The target is an HTH hxlR-type domain-containing protein from Actinomycetes.

Target sequence: MPAPTAVPTVLAADLALPVTGADRAACPTTDVLRRVGDKWSVLVLVLLGRAPRRFSELQRAVEDISQRMLTRTLRSLEHDGLVSRTVFPTVPATVEYALTELGKSLLVPLSALADWSAVHGPAIQAARRAQG

Its binding site is mostly helical. A nonpolar stretch runs through L102, L106, P109, L113 and W116, with charged residues such as R35, D80 and R128 also taking part. The binder is a 79-residue miniprotein that meets this surface with two helices.

Starting binder: SVLTEEEVRASFAPVAASFAEAMNKVRNGAFGDDDDDDVDEDGLTPRQRRVLNILEKLWDIALDLFDEYMSIIRRRRSS

The predicted pose of the binder on its target:
Amino acid sequence: MPAPTAVPTVLAADLALPVTGADRAACPTTDVLRRVGDKWSVLVLVLLGRAPRRFSELQRAVEDISQRMLTRTLRSLEHDGLVSRTVFPTVPATVEYALTELGKSLLVPLSALADWSAVHGPAIQAARRAQG
Amino acid sequence: SVLTEEEVRASFAPVAASFAEAMNKVRNGAFGDDDDDDVDEDGLTPRQRRVLNILEKLWDIALDLFDEYMSIIRRRRSS
């Protein structure tokens, strides 16, 4: 079995942080994101696949996500067992979010789908334009 | 360059294999909140069931995208 990375390549490879609304629209995986009903969850999982992150870091990394929406997204991912929350005994206390092993394994098929879409998306978009 | 049905279909096989493997890992993994016997009729914990549901939804999206791309390629080839 290949040794897949914990970081999805398509959502991360063509994007700089922060992930802007324009970056999402220009990304070859836009078809995938558009079909996922919870696009914020996918973006948060991708970002956490790169490294554990604090709430403020996640909020800055995703343009246009509100604090309320990010809170809801993290709660949902934690409930599903995909994300863990760790409180460190610093002053002030540090809270970090990270992918669980289950969360990392969910990214493998997602990354494969995103890579596939990136390879074939431009040709398909060109064919759509030629038809229309 | 021109995409063929065979090229697109062959490129999708690793995607399908990745989903099958992930689903198998979730079904066979030792996931649980505790040593609690909280499993359903299929022997799945609530966490396992939730993650399998997510994988199934993503797989449906993958199939929809694949079918859409194949239909575009078939129309271009037939014209």
């Amino acid at each position: 079995m290949p040794a897949p990375t914990a970081v999805p390549t398509v959502l991360a490879a063509d994007l700089a942080l922060p992930v802007t609304g324009a970056d999402r629209a220009a990304c070859p995986t836009t078809d995938v994101l558009r079909r996922v009903g919870d696009k914020w969850s996918v973006l948060v999982l991708v970002l956490l696949g790169r490294a554990p992150r604090r709430f403020s870091e996640l909020q800055r990394a995703v343009e246009d996500i509100s604090q309320r929406m990010l809170t809801r997204t993290l709660r949902s991912l934690e409930h599903d067992g995909l994300v863990s929350r760790t409180v460190f005994p610093t002053v002030p206390a540090t809270v970090e979010y990270a992918l669980t092993e289950l969360g990392k394994s969910l990214l493998v098929p997602l990354s494969a789908l995103a890579d596939w879409s990136a390879v074939h998306g431009p040709a398909i978009q060109a064919a759509r334009r030629a038809q229309g | 360059s021109v995409l063929t049905e065979e090229e697109v279909r062959a490129s999708f096989a690793p995607v399908a294999a990745s989903f099958a493997e992930a689903m198998n890992k979730v079904r066979n993994g030792a996931f649980g909140d505790d040593d609690d016997d909280d499993v359903d009729e299929d022997g799945l914990t609530p966490r396992q069931r939730r993650v399998l549901n997510i994988l199934e939804k993503l797989w449906d999206i993958a199939l929809d995208l694949f079918d859409e791309y194949m239909s575009i390629i078939r129309r271009r080839r037939s014209s």

All structures and outcomes here are computed predictions, and none has been measured in an experiment. Each candidate is built from the reference, the best design so far, and compared with it.

## Candidate 1: F66R

F66, in the binder's second helix, rests against the target's W116. By the model's reckoning, the F66R variant is a stronger binder than the starting design.

Arginine keeps the contact, and the binder's L65 now reaches W116 too. Arginine may suit this spot because it can lie along an aromatic ring while leaving its charge exposed to water. F66R becomes the reference.

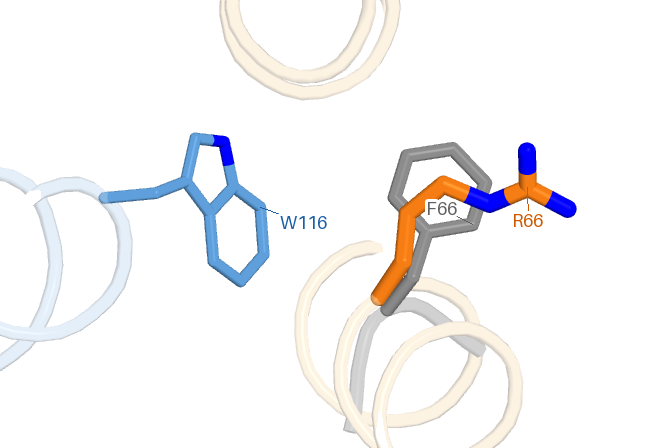
F66R beside the target's W116, with the old side chain in gray, the new one in orange and the target residue in blue. The close-ups each come from a single predicted structure, whose polar contacts are dashed; the text follows the consensus of the predictions, so the two can differ.

## Candidate 2: S18Y

S18, in the binder's first helix, touches the target's P109. The prediction for S18Y is affinity-neutral.

Tyrosine spreads across the target's V108, P109 and A112, but the wider contact brings no clear gain. Serine stays.

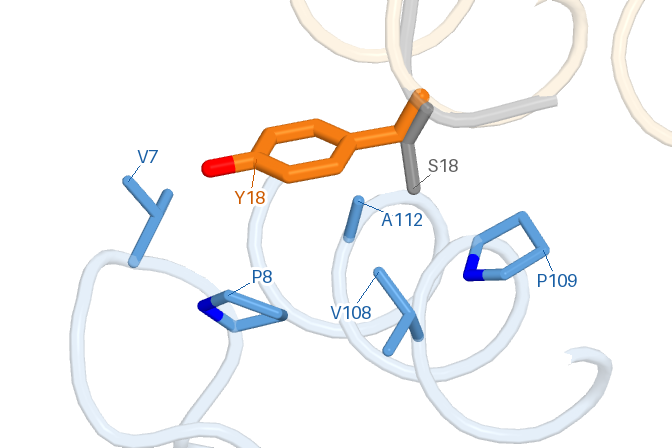
S18Y with the target's V7, P8, V108, P109 and A112.

## Candidate 3: F19L

The binder's neighboring F19 also leans on the target's P109. The computed verdict on F19L is strongly detrimental.

Leucine still reaches P109, but contacts change elsewhere. Some form, while others disappear, including the hydrogen bond from the binder's S11 to the target's H120. The phenyl ring may help seat the whole helix, and the reference keeps it.

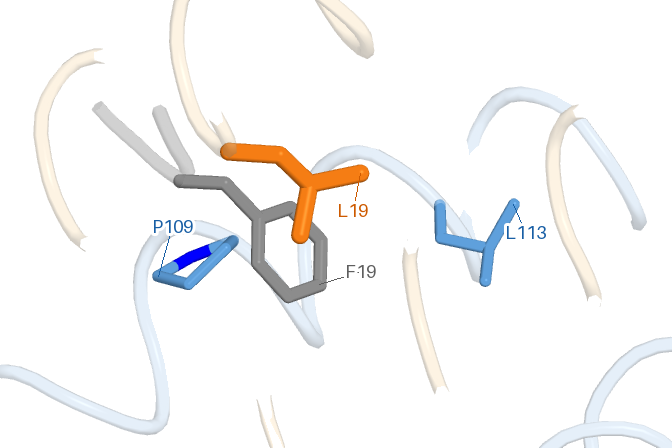
F19L with the target's P109 and L113.

## Candidate 4: E7K/A22N

In the binder's first helix, E7 has no lasting contact with the target, while A22 touches the target's P109. With E7K/A22N, the binder's predicted hold is tighter.

K7 only grazes the target's H120, whereas N22 lies against S105, V108 and P109. The backbone of the binder's I72 also gains a hydrogen bond to the target's Q131. Asparagine's broader fit could explain the gain, but so could the charge reversal, since neither is tried alone. Both enter the reference.

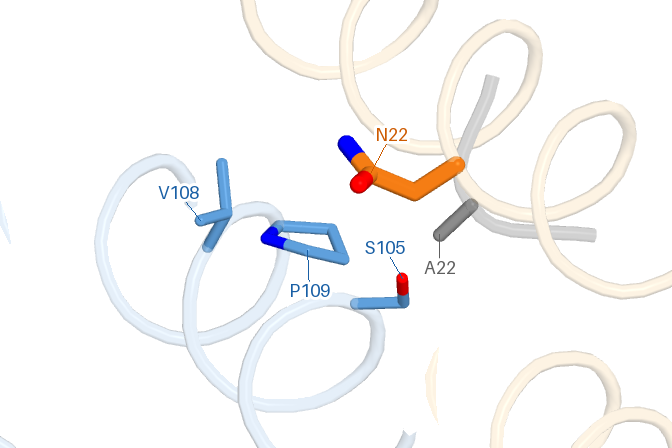
A22N with the target's S105, V108 and P109.

## Candidate 5: N22H/R50E

The binder's N22 covers the target's S105, V108 and P109. Its R50 forms a salt bridge with the target's D80 and a hydrogen bond to the backbone of H79. N22H/R50E is predicted to be a poorer binder than the reference.

Histidine keeps asparagine's partners, but glutamate loses arginine's bonds and puts a negative charge near D80. Repulsion is a plausible cause, though histidine may contribute. Neither substitution is kept.

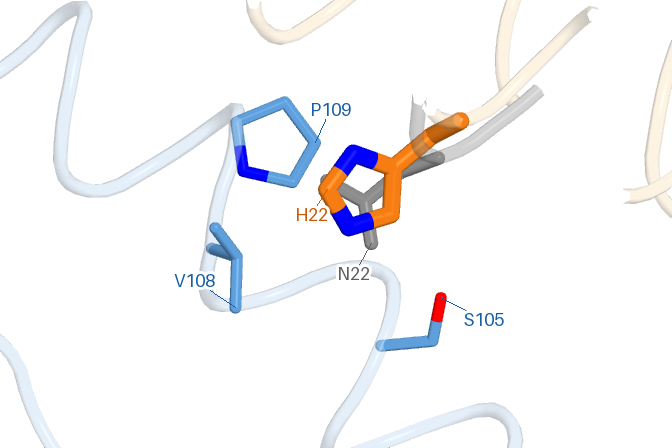
N22H with the target's S105, V108 and P109.

## Candidate 6: F12Y/R47Y

The binder's F12 sits against the target's W116, and its R47 against D80 and G81. The model rates F12Y/R47Y a far weaker binder than the reference.

The variant cannot be placed reliably on the target, so there are no contacts to explain the loss or assign it to either tyrosine. The reference stands.

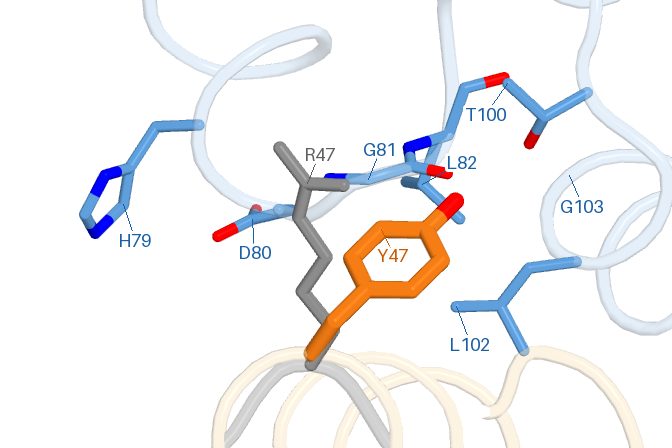
R47Y, laid onto the reference's pose, near the target's H79, D80, G81, L82 and L102.

## Candidate 7: V15M

V15, in the binder's first helix, nestles against the target's L113 and W116. V15M is predicted to be sharply affinity-reducing.

Methionine touches A112 and L113 but not W116, and the binder's distant I72 loses the target's R128 and Q131. A longer side chain may fit poorly here and nudge the binder out of place. Valine stays.

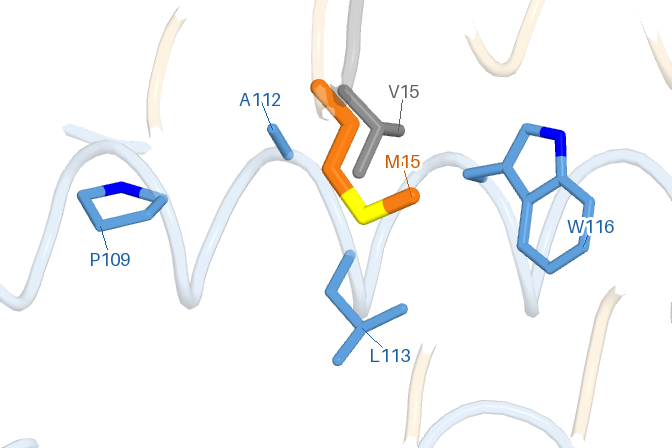
V15M with the target's P109, A112, L113 and W116.

## Candidate 8: V8L

V8, early in the binder's first helix, touches the target's W116. The model's verdict on V8L is beneficial.

Leucine reaches both W116 and H120, and the binder's V15 picks up the target's A112. The extra length probably fills space that valine leaves open. V8L joins the reference.

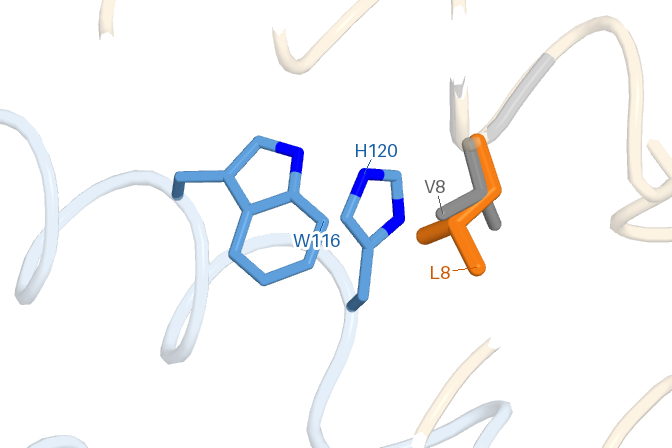
V8L with the target's W116 and H120.

## Candidate 9: F19R/E68D

The binder's F19 rests on the target's P109, while its E68 forms salt bridges with R35 and R128. With F19R/E68D, the predicted hold is far looser.

No dependable binding pose emerges. Arginine may bring charge into a nonpolar spot, and aspartate may be too short for the salt bridges, but the two effects cannot be separated. Both substitutions are dropped.

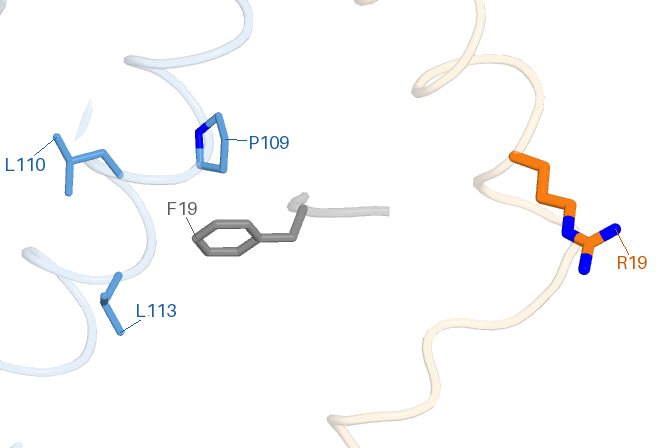
F19R, laid onto the reference's pose, with the target's P109, L110 and L113.

## Candidate 10: S11I/S18A

The binder's S11 hydrogen-bonds to the target's W116 and H120, and its S18 touches P109. S11I/S18A is expected to be a much poorer binder than the reference.

The model cannot settle on how this variant docks. Isoleucine has no hydroxyl to make S11's hydrogen bonds, which may matter, although both serines change at once. The reference is unchanged.

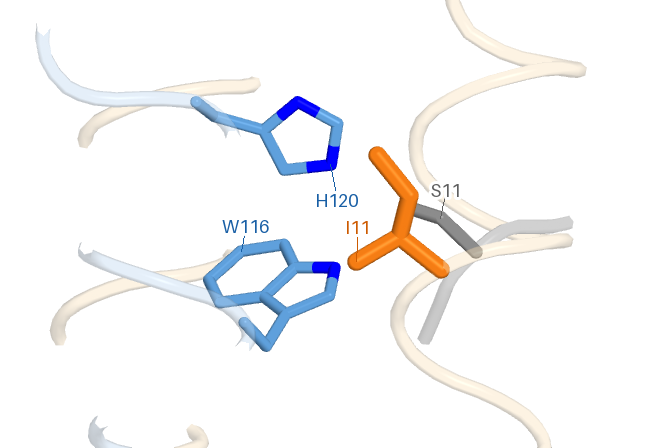
S11I, laid onto the reference's pose, with the target's W116 and H120.

## Candidate 11: S18A

Here the binder's S18, next to the target's P109, changes alone. By the model's reckoning, S18A is a weaker binder than the reference.

Alanine still touches P109, so the contacts do not explain the loss. The drop is smaller than with S11I/S18A, suggesting that S11I does harm of its own. S18 is retained.

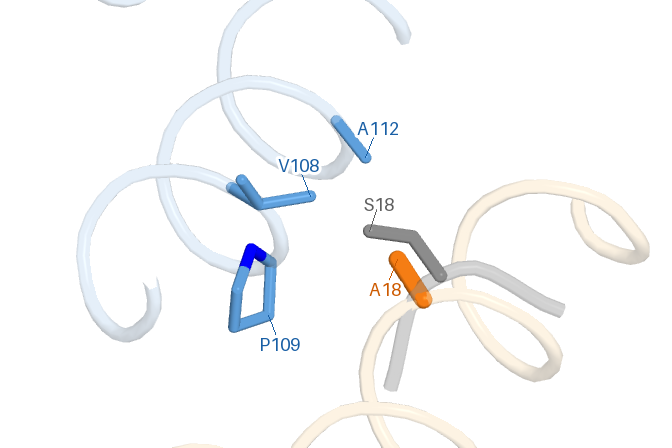
S18A with the target's V108, P109 and A112.

## Candidate 12: R76A

R76, near the end of the binder's second helix, lies against the target's A127. R76A comes out affinity-neutral in the prediction.

Alanine keeps that contact, so arginine's charged tip seems to add little. The reference keeps R76.

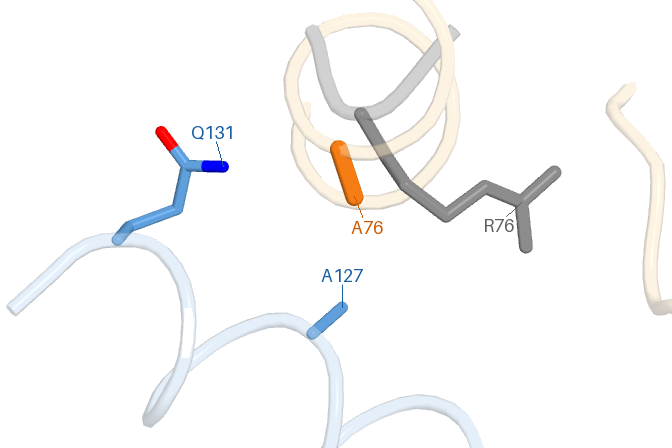
R76A with the target's A127 and Q131.

## Candidate 13: K25R

K25, in the binder's first helix, just brushes the target's S105. The model judges K25R inconsequential.

Arginine gains a salt bridge with the target's E101 and a hydrogen bond to S105. Such bonds may do little more than repay the cost of shedding water and fixing a flexible side chain. Lysine stays.

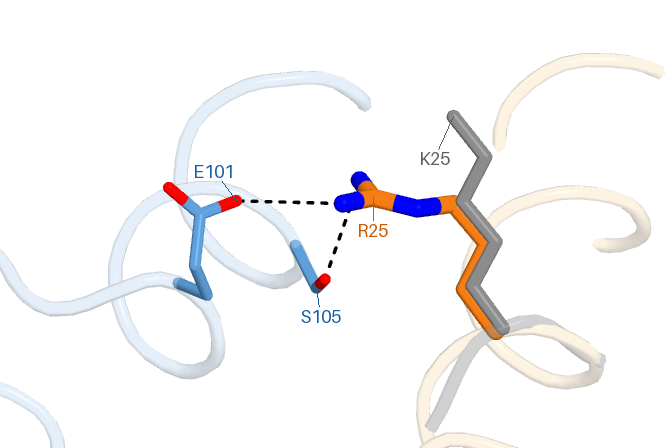
K25R with the target's E101 and S105.

## Candidate 14: F19W

F19W enlarges the binder's ring that rests on the target's P109. The modelled hold becomes far looser.

Tryptophan finds no stable contact with the target, the binder shifts, and its V26 loses the target's L102. The ring is probably too bulky. Since the smaller leucine also fares badly, the position seems to need a particular shape, and F19 remains.

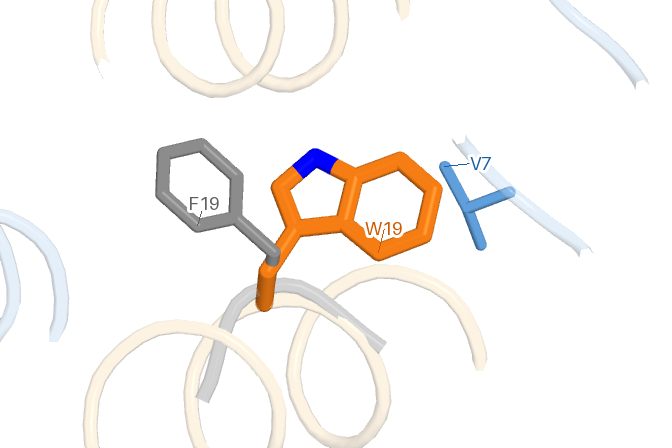
F19W near the target's V7, with the old binder laid onto the new pose.

## Candidate 15: R76S

R76S puts a small polar side chain where the binder's arginine meets the target's A127. Predicted binding is on par with the reference.

Serine touches A127 just as alanine does, supporting the idea of a tolerant position. The substitution is not carried forward.

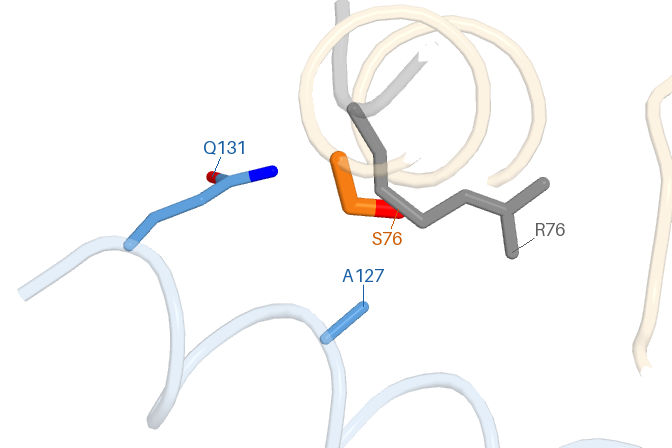
R76S with the target's A127 and Q131.

## Candidate 16: L8V/F19L

The binder's L8 contacts the target's W116 and H120, and its F19 contacts P109. The model makes L8V/F19L a far weaker binder than the reference.

It yields no trustworthy pose. The result fits the single substitutions, since L8V undoes an earlier gain and F19L is damaging alone. Neither is kept.

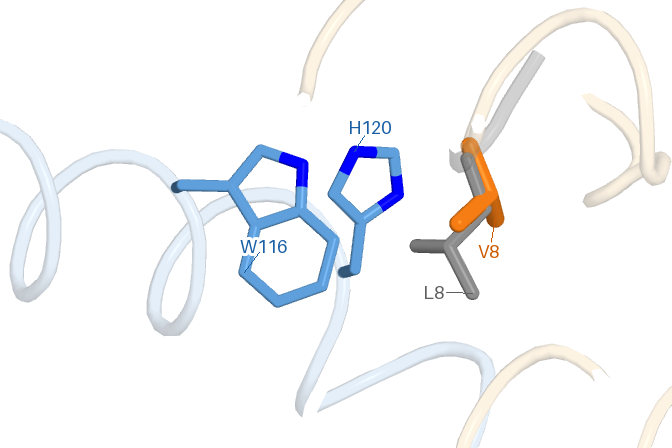
L8V with the target's W116 and H120.

## What the target wants

The best design is candidate 8, which carries E7K/V8L/A22N/F66R. It is predicted to bind far better than the starting design, with a confidently modelled interface.

Final binder: SVLTEEKLRASFAPVAASFAENMNKVRNGAFGDDDDDDVDEDGLTPRQRRVLNILEKLWDIALDLRDEYMSIIRRRRSS

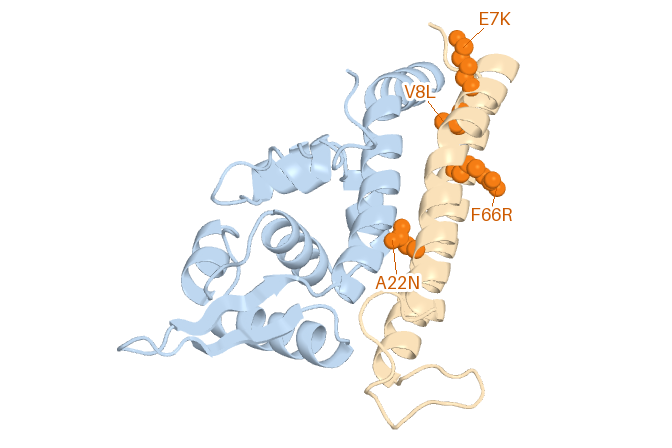
The final complex, with the target in pale blue, the binder in pale orange and the side chains that differ from the start as orange spheres.

On the binder's first helix, the predictions favor a close fit along the target from P109 to H120. That means leucine at 8, a hydrogen-bonding serine at 11, compact valine at 15 and phenylalanine at 19. Serine and tyrosine do about equally well at 18, and K7 and N22 are favored as a pair.

On the second helix, they favor arginine at 66, against the target's W116. They also support keeping complementary charges, with R50 facing the target's D80 and E68 facing its R35 and R128, though both are changed only in pairs. The binder's I54, L55 and L58 cover the target's L106, and its Y69 hydrogen-bonds to the target's D31 and S117, but no candidate tests these. The substitutions tried at 25 and 76 make little difference.

The predictions argue against leucine or tryptophan at 19, methionine at 15 and alanine at 18. On the weaker evidence of paired changes, they also discourage arginine at 19, isoleucine at 11, tyrosines at 12 and 47 together, and a negative charge beside the target's D80.